Target, a bacterial SnoaL-like domain-containing protein: MTDPILQAPALHQTLSEWWDAIIGLTLDSPQSAWDAMTAFLAEDCVLYFGGMDAPASKGIDAVIADLKKTLVYWKMLQRRVIVHGLDASATTVFATMNNHLEILGEPLDYPETEVVTFNEAGKIARYELYCDPSPIKAVFAAKHEASRSAGPSGLQPASPRTI

Starting minibinder, 93 residues: LREIVLSMLNGLSEEQREEAREELDKALDKYEEAKEEGGEAAEEAKEELEEVVNKIGDKIVEEAEKLIKEDPKKYEKKIKNEVSPFFVYAFIS

The two are predicted to dock like this:
Amino acid sequence: MTDPILQAPALHQTLSEWWDAIIGLTLDSPQSAWDAMTAFLAEDCVLYFGGMDAPASKGIDAVIADLKKTLVYWKMLQRRVIVHGLDASATTVFATMNNHLEILGEPLDYPETEVVTFNEAGKIARYELYCDPSPIKAVFAAKHEASRSAGPSGLQPASPRTI
Amino acid sequence: LREIVLSMLNGLSEEQREEAREELDKALDKYEEAKEEGGEAAEEAKEELEEVVNKIGDKIVEEAEKLIKEDPKKYEKKIKNEVSPFFVYAFIS
């Protein structure tokens, strides 16, 4: 019988260590670095790392594939926790953050909240990200517009009119 | 929406772009039509579009991994200008 209050500091420490592993990753990281990151995850984990409107990454292979897609343009420079807590079940923690990101090479202070559920083995079974995507969409739209203004590259994503 | 989603093709090699564009255009057309109907049809078309975006994202990662080894300067340039399926989903919703 585990007292929720006694478990909360350990769970937040595990979450912090998982983020340290993620921050250290690049696309060319050795397999051992990827293994260190995924060692925190349940085999049947479900991660909404892109926010609740994006499809979940289900299982370790999907998490790796989706994180690689993220790393092409995204970097967390610093995870900055504002407030954190524990739910009554003692298996789910939350953190509100104002993370210092780099999106397409542009620095961004980005508010987000994570809700993380651990299984009995202490592995992350579910990760939920709650955020307003508008600031990220604005960076993306500005970069897209700048690319058009500089002149299209050799590829034009113009289908014939599909009316 | 369409221009933003199609911009992710810039992350692909030239050899892959034509086929990916055709598949993406088809999924976008289906989604835009189904979105007007709403309900289950819109949700199914959205999921199909998301799957196509995800597959193109996999190919973008393959190209990035190749470039890290073969042309690191081009890889660094890609970071500033590439679109991820991750953020494209936010434009779809």

The site included the target's helical lysines K68, K69 and K137, nonpolar helical residues such as V72, Y73, I136 and F140, and loops around L27, P55 and L104. The binder met it mainly with helices 3 and 5. All structures and effects here came from a predictive model, and real binding may differ.

## Round 1: E50K, V61E, Y89D

Binder E50 lay against target P55, V61 against target K68 and K69, and Y89 against target A54 and P55. With all three mutated, predicted affinity fell sharply, and the variant could not be placed reliably. Putting charges in place of two largely nonpolar contacts may have been costly.

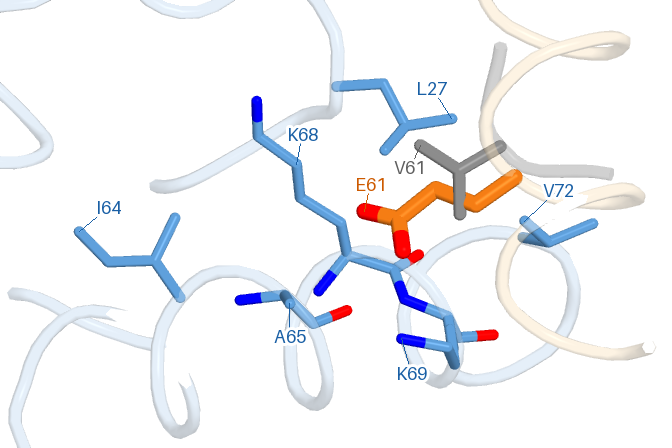
V61E near target K68, K69 and V72, with the old side chain gray, the new one orange and target residues blue. Here and below, any dashes link polar atoms that lie close in one sampled model; the text counts only contacts that most of the models share.

## Round 2: V83I

V83, in the binder loop before helix 5, rested on target F140. Predicted affinity decreased with isoleucine. It found no lasting partner, and binder E50 and F86 lost contact with target P55 and Y73, respectively. The loop may have had little room for extra bulk.

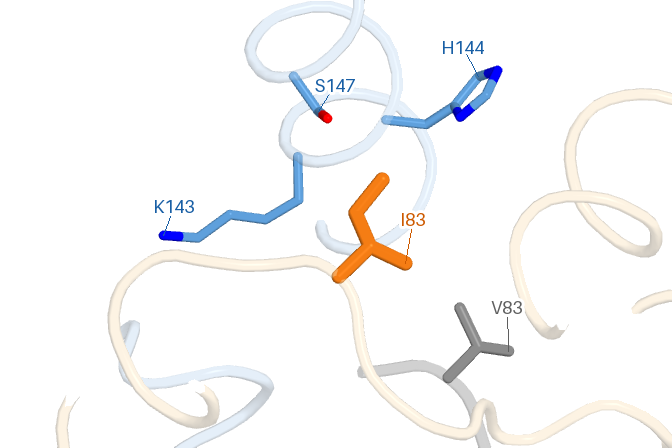
V83I with target K143, H144 and S147.

## Round 3: D58N, Y89I, A90L

Binder D58 formed a salt bridge with target K69, Y89 covered target A54 and P55, and A90 nestled against target P133 and K137. The combination was computed to be strongly unfavorable, leaving no dependable complex. Lost charge, a lost ring or crowding could each have contributed.

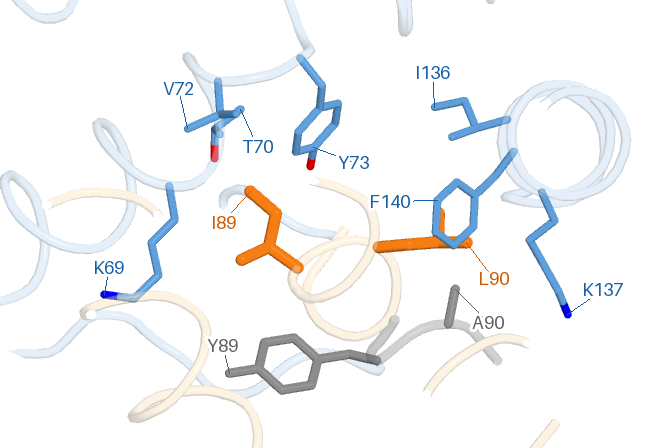
A90L and Y89I with target Y73, I136, K137 and F140.

## Round 4: I4W

In binder helix 1, I4 touched target H144. Tryptophan brought a steep fall in predicted affinity, and the binder's position became uncertain. Its double ring was probably too large here.

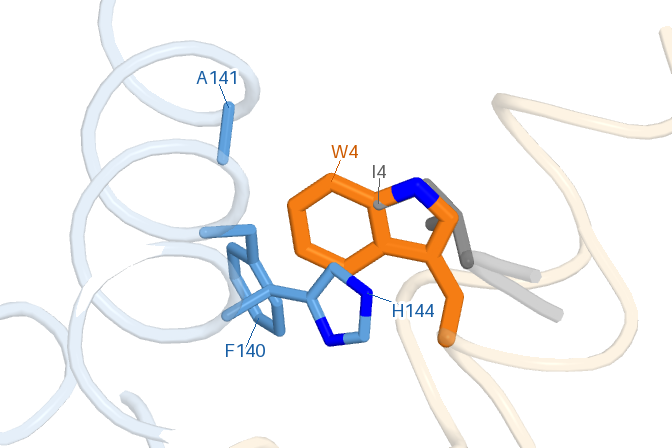
I4W with target F140, A141 and H144.

## Round 5: E82D

Binder loop residue E82 only grazed target L104 and F140. Shortening it by one carbon decreased predicted affinity greatly, with no reliable placement. Such faint contacts do not explain the loss, though aspartate may have altered the loop's shape.

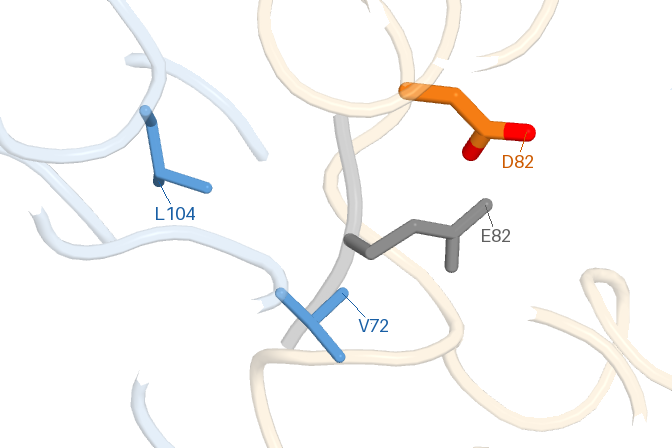
E82D with target V72 and L104.

## Round 6: R2S, L6W, V83M

Binder R2 and L6 had no persistent target partners, while V83 leaned on target F140. Predicted affinity fell a long way, and no convincing complex emerged. Methionine may have crowded the loop, or tryptophan the binder's own fold.

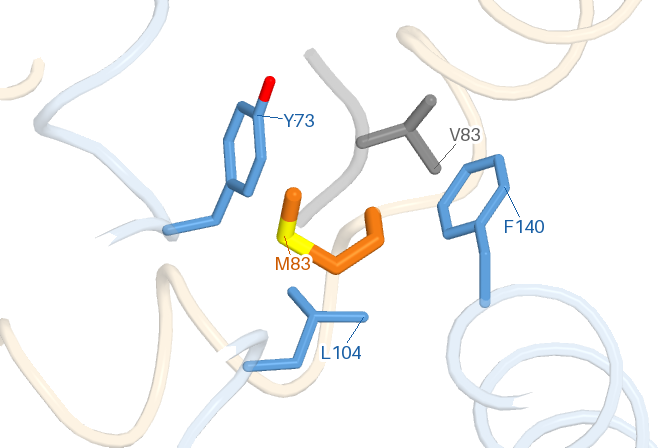
V83M with target Y73, L104 and F140.

## Round 7: Y89T

The ring of binder Y89 lay over target A54 and P55. Threonine was computed to be highly unfavorable, and the binding arrangement was left unresolved. Aromatic rings stack well on proline, and a short side chain probably could not supply that surface.

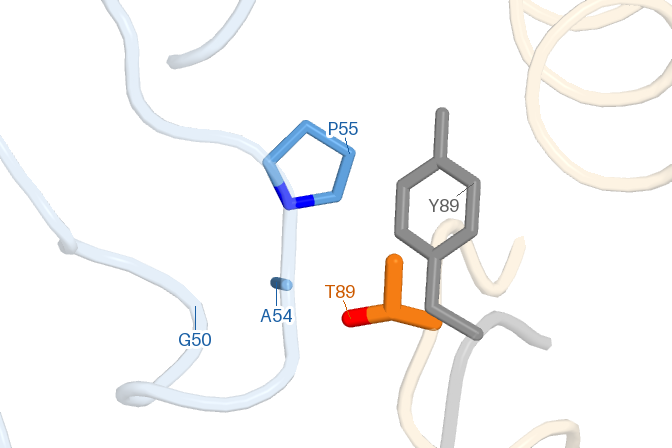
Y89T with target G50, A54 and P55.

## Round 8: E50F

Binder E50, in helix 3, also lay against target P55. With phenylalanine, predicted affinity rose, and this variant replaced the starting sequence as the working design. F50 kept the same partner, but a nonpolar ring likely suited proline better than a charged side chain did.

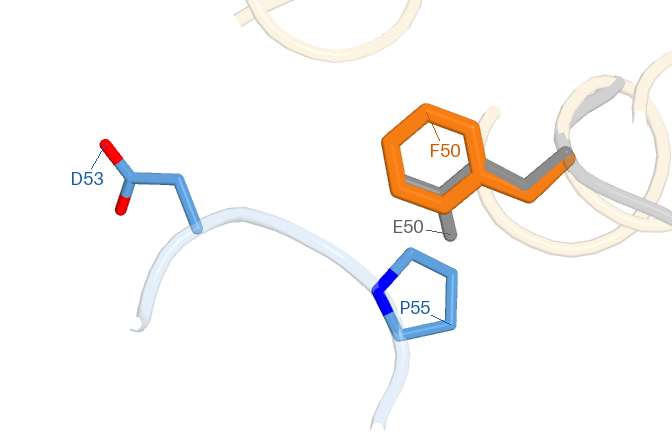
E50F with target D53 and P55.

## Round 9: E43R, V83T, A90P

In the working design, E43 made no regular target contact and V83 just brushed target V72 and Y73. Binder A90 touched target P133 and K137, with a backbone hydrogen bond to the latter. Predicted affinity was essentially unchanged, and the mutations were not kept.

Binder P90 preserved alanine's contacts, R43 stayed unengaged, T83 skimmed target F140, and K80 gained a backbone hydrogen bond to target K143. Compact replacements seemed tolerable at 83 and 90, although opposing effects could have cancelled.

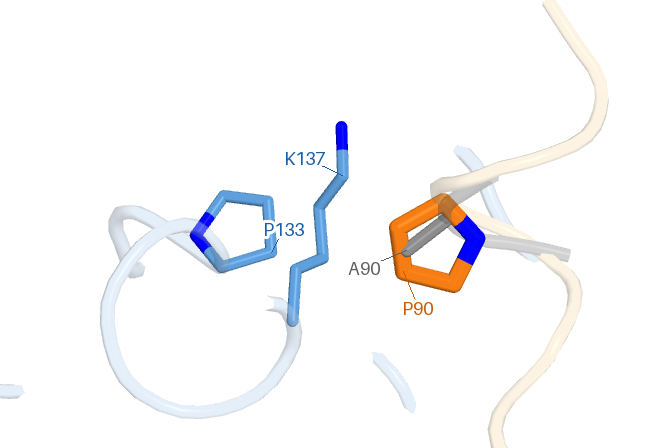
A90P with target P133 and K137.

## Round 10: G57V, V83L, S84I

All three binder residues made only light contact: G57 with target K69, V83 with target V72 and Y73, and S84 with target Y73. A large decrease in predicted affinity followed, without a trustworthy placement. Each mutation added bulk, perhaps holding the surfaces apart.

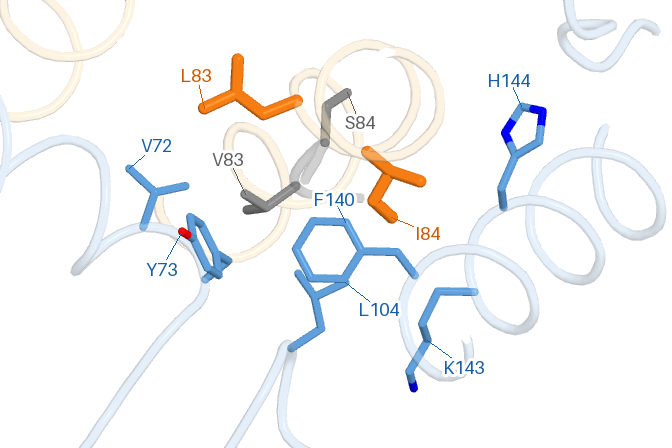
S84I and V83L with target V72, Y73, L104 and F140.

## Round 11: E65R, P85L, F87H

Binder E65 formed a salt bridge with target K68, P85 lightly touched target Y73, and F87 sat against target I136 and F140. The set was computed to be very unfavorable.

The binder shifted, losing contacts with target H144 and K137. Its R65 hydrogen-bonded to the backbone of target L27 but brought positive charge near target K68. Binder L85 still only brushed target Y73, and H87 kept target F140 but lost I136. Repulsion and reduced nonpolar contact were both plausible causes.

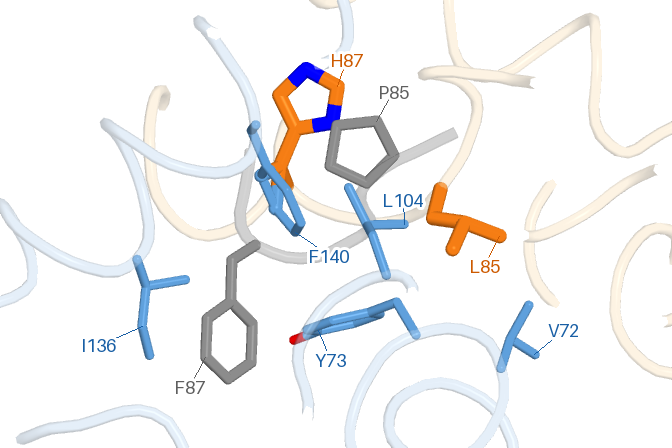
F87H and P85L with target Y73, I136 and F140.

## Round 12: E3F, I79V, E82M

Binder E3 had marginal contact with target H144 and R148, as did I79 with target V72 and L104. Binder E82 had no consistent partner. Predicted affinity increased, and all three mutations joined F50 in the working design.

The binder settled differently, with F3 against target F140 and H144, M82 against target V72, and V79 still peripheral. Binder I4 moved from target H144 to F140, K80 reached target G105, and N81 hydrogen-bonded to target K143, while contacts with target L27 loosened. Covering more nonpolar surface probably helped, but no mutation could be credited alone.

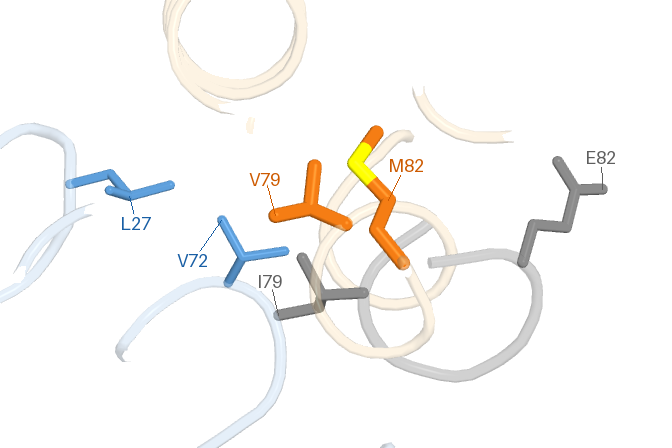
E82M and I79V with target L27 and V72.

## Round 13: F3E, I68Q, V83T

Binder F3 lay against target F140 and H144, I68 against target D28, and V83 against target F140. Predicted affinity fell steeply.

Binder Q68 and T83 kept those partners, and E3 formed a salt bridge with target R148. However, the binder shifted, undoing the recent contacts of its I4, K80 and N81. The salt bridge apparently could not offset making three nonpolar positions polar.

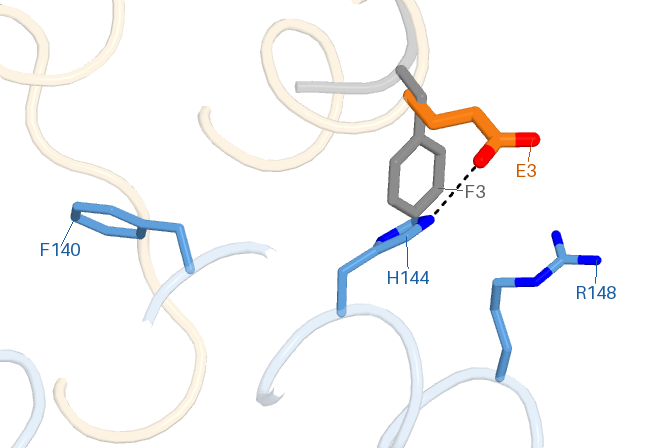
F3E with target F140, H144 and R148.

## Round 14: E65L, K80A, S93N

Binder E65 paired with target K68, K80 touched target G105, and S93 touched target D53. Together the mutations decreased predicted affinity.

Binder L65 reached target L27 and D28, and N93 added a hydrogen bond to the backbone of target D53, but A80 made only glancing contacts. Losing the salt bridge and lysine's reach may have outweighed the additions.

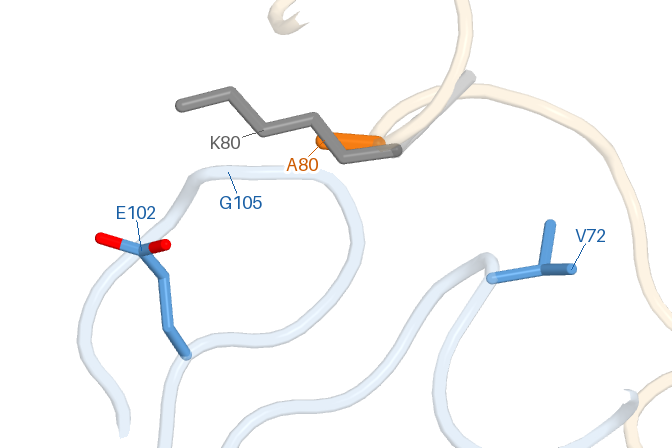
K80A with target V72, E102 and G105.

## Round 15: F87M

Binder F87 sat among target Y73, L104, I136 and F140. Methionine was computed to be unfavorable. It lost target I136, and although binder F91 gained target F140, F3 and K80 lost their contacts with target F140 and G105, respectively. A flexible chain probably filled this patch less well than a flat ring.

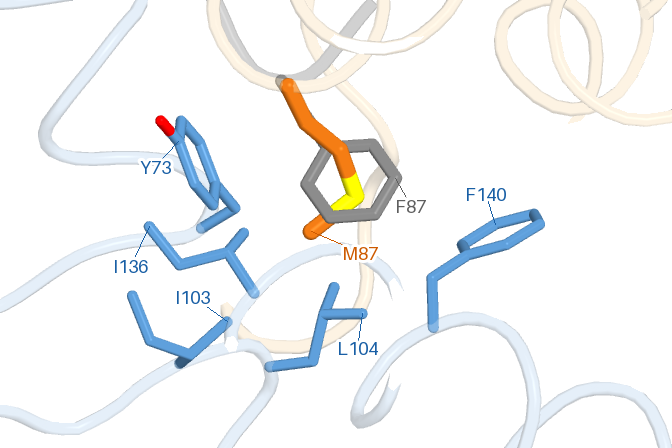
F87M with target Y73, L104, I136 and F140.

## The final design

The best design carried E3F, E50F, I79V and E82M, with a confidently modelled interface and predicted affinity far above the start.

Final sequence: LRFIVLSMLNGLSEEQREEAREELDKALDKYEEAKEEGGEAAEEAKEELFEVVNKIGDKIVEEAEKLIKEDPKKYEKKVKNMVSPFFVYAFIS

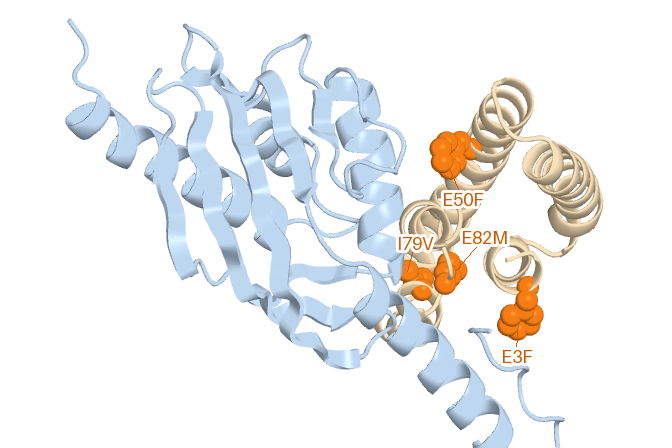
The final complex, with the target pale blue, the binder pale orange and mutated side chains as orange spheres.

The predictions favored aromatic rings on the target's nonpolar patches. The clearest cases, each tested singly, were binder F50 and Y89 over target P55, and binder F87 among target Y73, L104, I136 and F140. Binder F3 on target F140 and H144 and binder M82 on target V72 were favored as part of a group. Binder F86 also lay against target Y73 but was never varied.

The favored design met target K69 and K68 with the acidic binder residues D58 and E65, respectively, and with nonpolar V61 between them. These were only changed alongside other positions, so their individual worth remained uncertain.

The predictions argued against tryptophan at binder position 4, aspartate at 82, anything larger than valine at 83, and giving up the rings at 87 and 89. Small residues at 57, 84 and 90 looked safest, and new polar bonds did not rescue variants that gave up established contacts.